The target is a TFIIB-type zinc finger domain-containing protein from an uncultured Nostoc species.

Target sequence: MNLEAVENEGNRPGKPSTFACPDCGGTLWELEEGNLLRFRCRTGHAYSAESLLATQSDAIEDALWIASRVLEEKASLSHCLASRMEARNLSLAAQRLKEEAHSALERSAIIREVLLKNYANTGVD

The starting design, a 63-residue minibinder: SMADKTEDEHWQILASLARMALRYKHDARMREITKANLRELARVTGDPDIKAIAAAIVYQLSQ

The predicted pose of the binder on its target:
């Protein structure tokens, strides 16, 4: 990735970017320092274009990990509720909750496969 | 069309779009194509988990 700016107006005030600072969450401002594109927040955290892009790929992976965990938690809850329904002799409700739990685990496994394949191949696929 | 597919098929489409989001994260054109397909999937699916995950990926691709 090459995001070099070709403008030579150093010290010119930057413009707001669409990115948030990974450290503080504030708006990142684009700065053109010679031929280099830089990003800086109000509190002074600074990033190259390359380091900012690496943070963005981590955020996508984090979102997928969160989704996988949420699905596993749904499966655990569904199993717990199924046990309560069996204790009340509500067998059809229990079976539906067990099926829901199995589906959630299966979906979580698919997301984890996407993540693990991405790590192993570094995007070859 | 996506509207004619089952929720299990929607899940497979979501997984494919997630792989595209990771693989083509540095390609502005592919990011927009991926976001458009995720938005369409989220619009047509009846599965709230698919809607939420698609929306989360779109949000991250927009950052």
């Amino acid at each position: 990735m090459n995001l070099e700016a070709v403008e030579n107006e150093g010290n010119r005030p930057g413009k707001p970017s669409t990115f948030a600072c990974p450290d503080c969450g504030g708006t990142l401002w684009e700065l053109e320092e010679g031929n280099l594109l830089r990003f800086r927040c109000r509190t002074g955290h600074a990033y190259s274009a390359e380091s900012l892009l690496a943070t963005q790929s981590d955020a996508i992976e984090d979102a997928l990990w969160i989704a996988s965990r949420v699905l596993e938690e749904k499966a655990s809850l569904s199993h717990c509720l199924a046990s309560r329904m069996e204790a009340r002799n509500l067998s059809l409700a229990a079976q539906r909750l067990k099926e829901e739990a199995h589906s959630a685990l299966e979906r979580s496994a698919i997301i984890r496969e996407v993540l693990l394949k991405n790590y192993a191949n570094t995007g070859v696929d | 069309s996506m509207a004619d597919k089952t929720e299990d098929e929607h899940w497979q489409i979501l997984a494919s779009l997630a792989r595209m989001a990771l693989r083509y994260k540095h390609d502005a054109r592919m990011r927009e194509i991926t976001k458009a397909n995720l938005r369409e999937l989220a619009r047509v699916t009846g599965d709230p988990d698919i809607k939420a995950i698609a929306a989360a990926i779109v949000y991250q691709l927009s950052q």

The site lies on the target's helices, where the nonpolar L53, A59, I60, L64, A67, L71, I110, I111 and V114 sit alongside polar and charged residues such as S57, K74, R107, K117 and N118. All structures and outcomes here are computed predictions, and none has been measured. Each trial alters the best design so far, called the template.

## Trial 1

Problem: What does L22->Q do in the binder's first helix?

Solution: It gives a much poorer predicted binder. In the template, L22 rests against target I60, L64 and N118, whereas the variant cannot be placed reliably on the target. A polar amide is probably ill suited to covering the two nonpolar side chains.

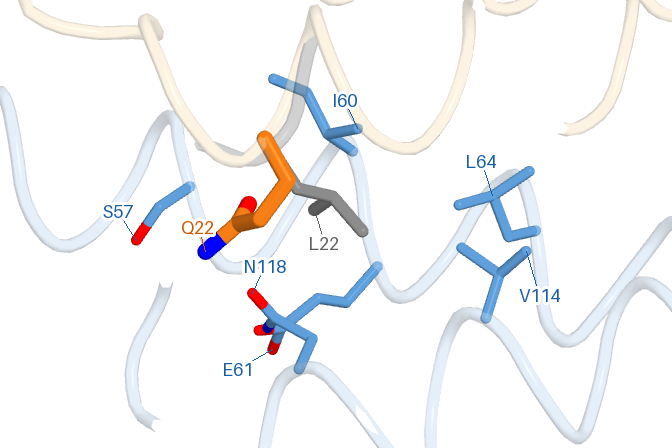
L22->Q laid onto the template's pose near target I60, L64 and N118, with the old side chain gray, the new one orange and target residues blue. The close-ups each come from a single predicted structure, whose polar contacts are dashed; the discussion ignores those that don't recur across predictions.

## Trial 2

Problem: How does the design fare with D49->K + I53->L, both in its third helix?

Solution: Predicted binding is far poorer. Binder D49 forms a salt bridge with target K74 and touches L71, while binder I53 meets target A67. The variant has no dependable pose. Lysine may repel K74, and leucine may fit differently from isoleucine, but their effects cannot be separated.

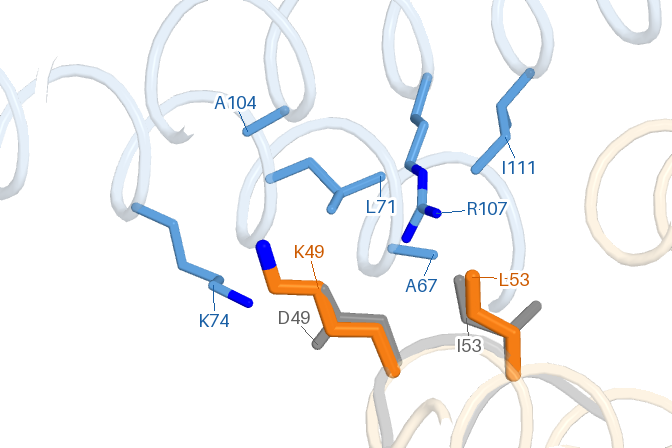
D49->K + I53->L laid onto the template's pose, with target A67, L71 and K74.

## Trial 3

Problem: What happens with I53->Q alone?

Solution: This is a much poorer predicted binder. The template's isoleucine lies against target A67, and with glutamine the binding arrangement becomes uncertain. Alanine's methyl group offers an amide no hydrogen bond, so this spot likely prefers a nonpolar partner.

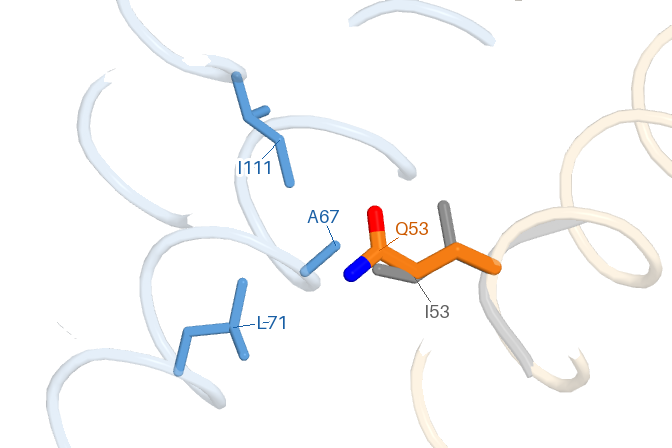
I53->Q laid onto the template's pose, with target A67, L71 and I111.

## Trial 4

Problem: What comes of E7->I + I53->N, in the first and third helices?

Solution: The pair makes a far poorer predicted binder, with no trustworthy placement. Binder E7 only grazes target R107 in this template. Asparagine at binder position 53 plausibly suits target A67 as badly as glutamine does, though losing E7 may contribute too.

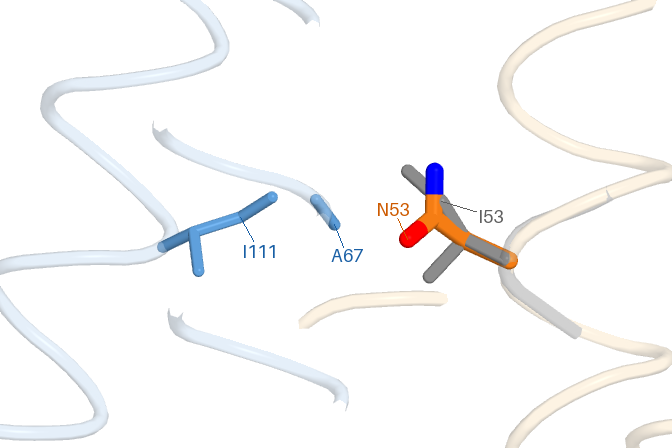
I53->N laid onto the template's pose, with target A67 and I111.

## Trial 5

Problem: How does R23->E + I53->K, in those same two helices, compare with the template?

Solution: It is much poorer as a predicted binder, and its pose is unresolved. Binder R23 has no lasting contact with the target, so suspicion falls on putting a charge where I53 meets target A67. That fits the earlier results at position 53, although the lysine is not tested alone.

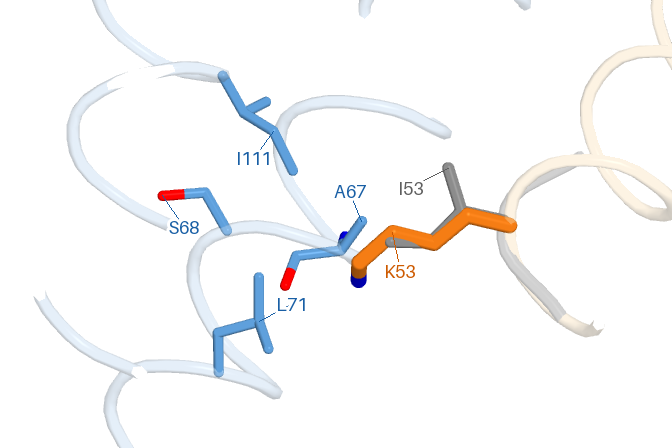
I53->K laid onto the template's pose, with target A67, S68, L71 and I111.

## Trial 6

Problem: What is the effect of K25->E + Q63->I, in the loop after the first helix and at the binder's tail?

Solution: The result is a poorer predicted binder. Binder K25 lies against target S57 and hydrogen-bonds to it, while Q63 brushes target T18, F19 and Q56. Disturbing the S57 contact could be the cost, but the variant's placement is too uncertain to tell.

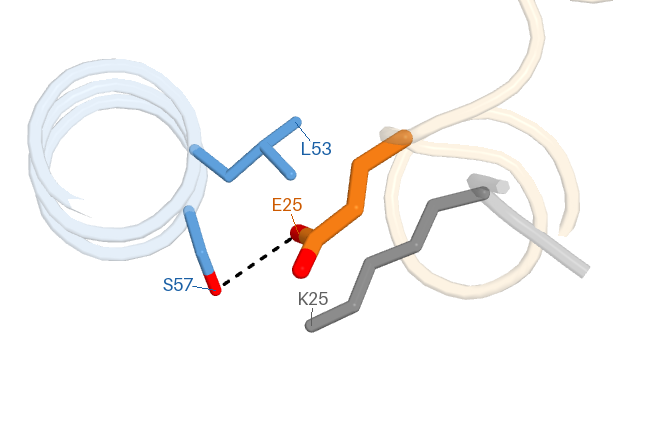
K25->E with target L53 and S57.

## Trial 7

Problem: What follows from K25->Y + D49->Q, in that loop and the third helix?

Solution: A far poorer predicted binder follows, without a reliable pose. Neutral glutamine cannot reproduce the salt bridge from binder D49 to target K74, and tyrosine puts a rigid ring where a flexible lysine meets target S57. Either change could be responsible.

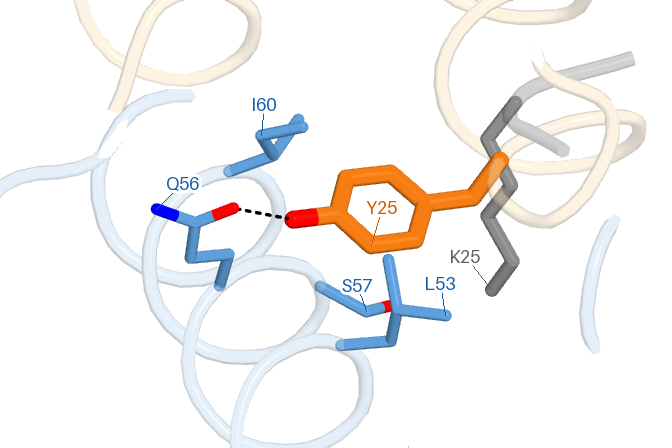
K25->Y with target L53, Q56, S57 and I60.

## Trial 8

Problem: How does the design respond to R23->F + Q63->H, in the first helix and the tail?

Solution: It becomes a poorer predicted binder. Neither residue at binder position 23 engages the target consistently, and the tail trades its faint contacts for an equally faint one with target A20. Binder R19 also comes near target K117, and repulsion between these positive charges might play a part.

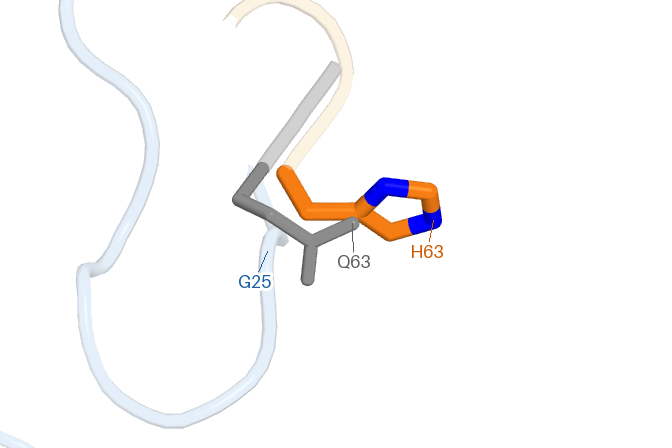
Q63->H with target G25, the template laid onto the variant's pose.

## Trial 9

Problem: What does L22->N + Q60->A do, in the first and third helices?

Solution: Predicted binding is much poorer, and no clear pose emerges. In the template, L22 covers target I60, L64 and N118, and Q60 leans on target A59 and I60. Alanine shortens the reach of position 60, but trial 1 suggests that a polar replacement for L22 could be damaging enough alone.

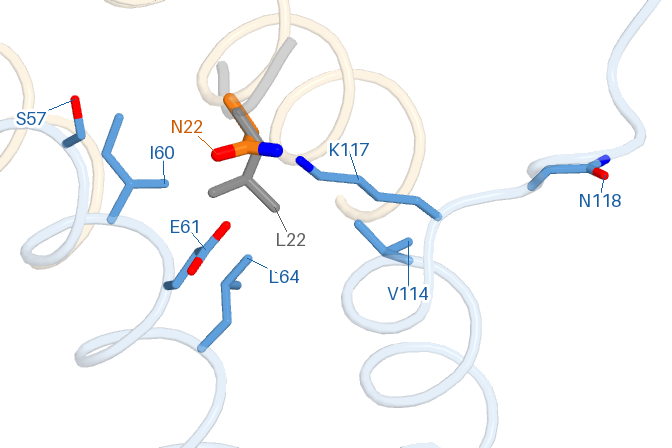
L22->N with target I60, E61, L64, V114 and N118.

## Trial 10

Problem: What happens when A21->L enlarges a side chain in the first helix?

Solution: The variant is a poorer predicted binder. Binder A21 makes only glancing contact with target I60. Leucine may be too bulky for the space, though without a dependable pose this remains a guess.

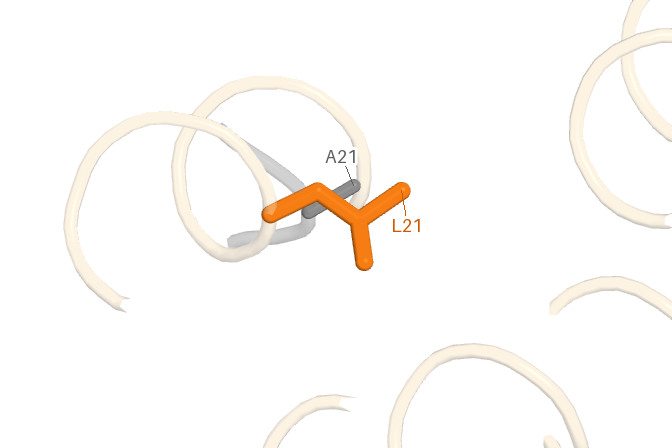
A21->L, with no target residue close enough to be drawn.

## Trial 11

Problem: What is the effect of Q60->E in the third helix?

Solution: It yields a far better predicted binder and becomes the template. Binder Q60 touches target A59 and I60, whereas E60 keeps only A59. Binder L61 now meets target I60 and binder L22 gains target E61, while the binder's K25 and H26 lose target S57 and L53. Glutamate is close to glutamine in size, so its charge may favor a slightly different seating, but the contacts do not explain so large a gain.

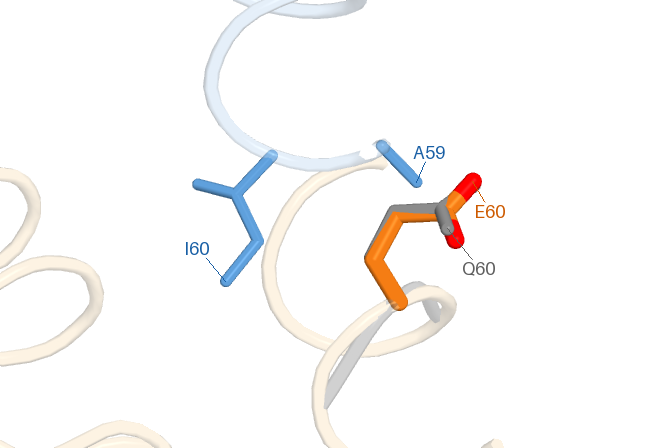
Q60->E with target A59 and I60, the earlier binder laid onto the variant's pose.

## Trial 12

Problem: With E60 in place, how does A18->S + L61->Y fare, in the first and third helices?

Solution: It is a much poorer predicted binder and cannot be positioned with confidence. The template's A18 sits against target L64, and its L61 against target I60. Serine's hydroxyl may be unwelcome on this nonpolar surface, or tyrosine may crowd it.

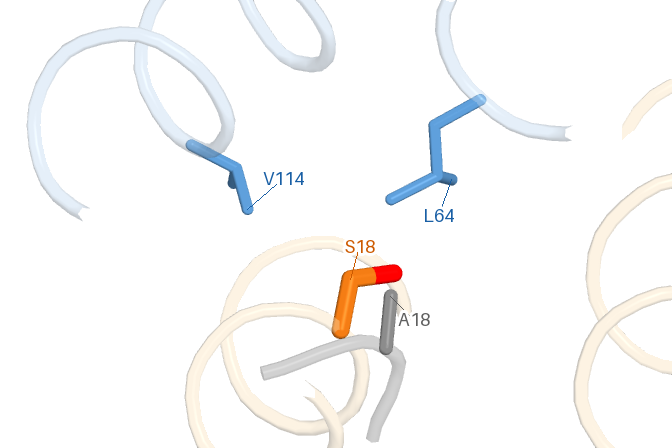
A18->S with target L64 and V114.

## Trial 13

Problem: What comes of A18->L + A28->P, in the first and second helices?

Solution: Together they make a better predicted binder, and both join E60 in the template. Binder L18 contacts target L64 as alanine did, while position 28 has no stable target contact before or after. Binder K25 and H26 return to target S57 and L53, and binder W11, L22 and L61 lose target L71, E61 and I60, respectively. Leucine may cover L64 more fully, but proline could also help by stiffening the backbone near the loop, so neither earns sole credit.

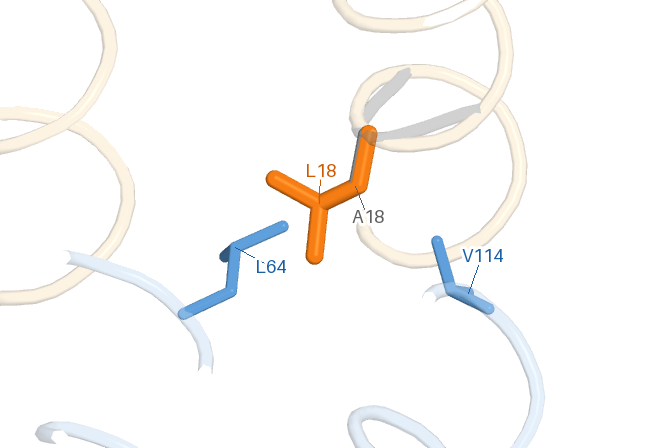
A18->L with target L64 and V114, the earlier binder laid onto the variant's pose.

## Trial 14

Problem: What does L17->I do in the first helix?

Solution: It produces a far poorer predicted binder. Neither side chain makes sustained contact with the target, so the contacts offer no explanation. Isoleucine branches nearer the backbone and might disturb the helix or the binder's own packing.

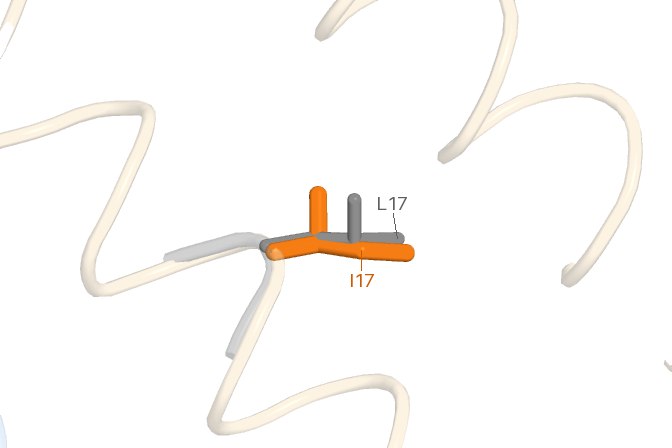
L17->I, with no target residue close enough to be drawn.

## Trial 15

Problem: How does the design respond to D47->S, in the loop before the third helix?

Solution: Its predicted binding is much poorer. Binder D47 forms a salt bridge with target R107, while serine holds no consistent target contact. The lost charge pair is the likely cause, and it is not offset even though binder R19 no longer sits close to the like-charged target K117.

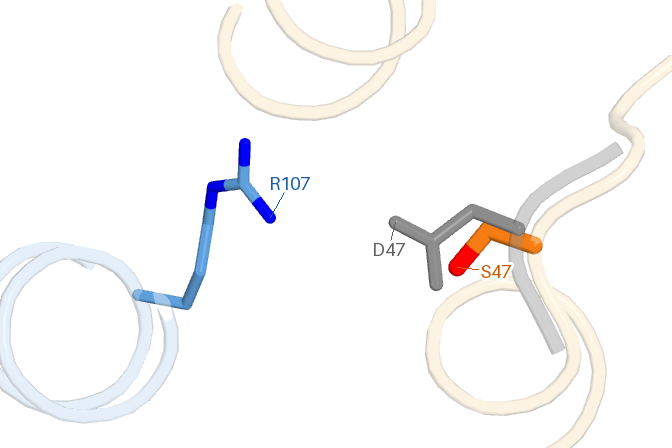
D47->S with target R107.

## Trial 16

Problem: What follows from V58->T in the third helix?

Solution: The variant is a comparable predicted binder, and the template keeps valine. Neither residue steadily touches the target, and their similar shapes may explain the tolerance. Binder K25 trades its packing against target S57 for packing and a salt bridge with target D58, with no evident net benefit.

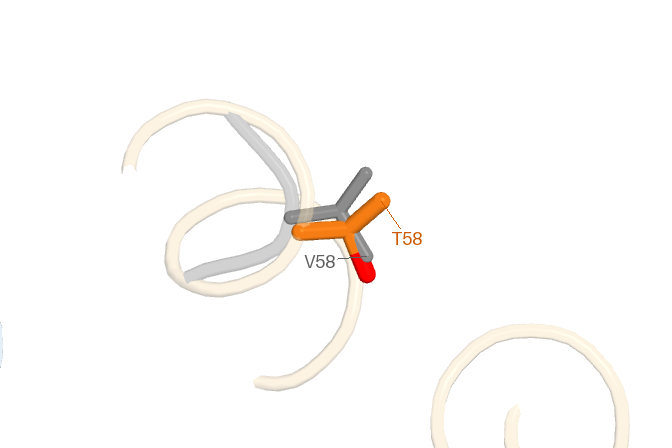
V58->T, with no target residue close enough to be drawn.

## Trial 17

Problem: What happens with E7->H in the first helix?

Solution: A much poorer predicted binder results. In this template E7 forms a salt bridge with target R107, which histidine reduces to a hydrogen bond. Binder K25 also gains a salt bridge with target D58 while losing its packing on S57, and binder H26 leaves target L53. A mostly neutral histidine appears unable to replace the negative charge beside R107.

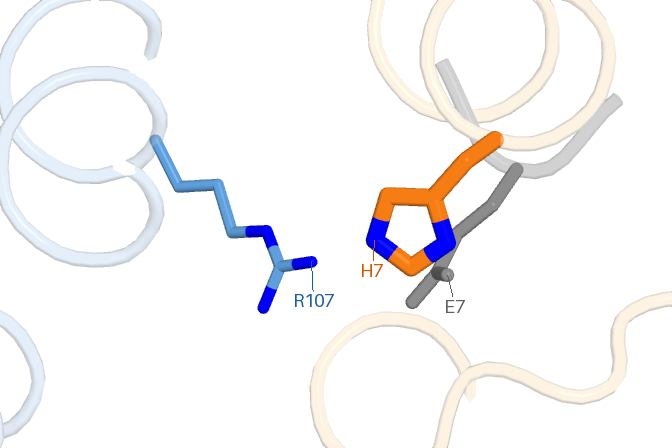
E7->H with target R107.

## The resulting design

The best design carries A18->L + A28->P + Q60->E. It is a far better predicted binder than the starting design, and its interface is modelled with confidence.

Final sequence: SMADKTEDEHWQILASLLRMALRYKHDPRMREITKANLRELARVTGDPDIKAIAAAIVYELSQ

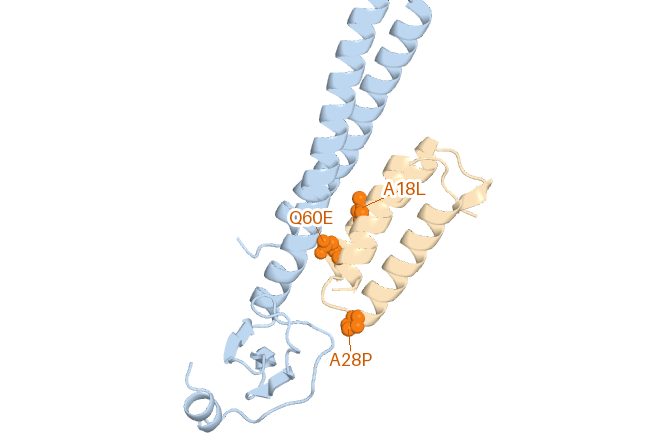
The whole final complex, with the target pale blue, the binder pale orange and the side chains from A18->L + A28->P + Q60->E as orange spheres.

## What this target wants from a binder

The predictions favor a nonpolar center supplied by the binder's first and third helices. Binder L18, L22 and I57 gather around target L64, with L22 also reaching target I60. Binder I53 covers target A67, W11 lies against target R107 and I111, and R19 rests on target V114. Single substitutions support nonpolar side chains at positions 22 and 53, while L18 is favored only as a pair with P28. The roles of W11, R19 and I57 rest on modelled contacts alone.

Around that center, the predictions favor acidic side chains. Binder E7 and D47 pair with target R107, and replacing either alone is very costly. Binder D49 pairs with target K74, though it is changed only alongside other substitutions. Glutamate is strongly preferred to glutamine at binder position 60, beside target A59, for reasons the contacts leave open. In the loop, binder K25 and H26 meet target S57 and L53, but these contacts can be lost even as predicted binding improves.

The predictions argue against polar residues at binder positions 22 and 53, against removing the acids that face target R107 and probably K74, and against leucine at binder position 21. They also favor keeping binder L17, where even a conservative substitution with no lasting target contact carries a large cost.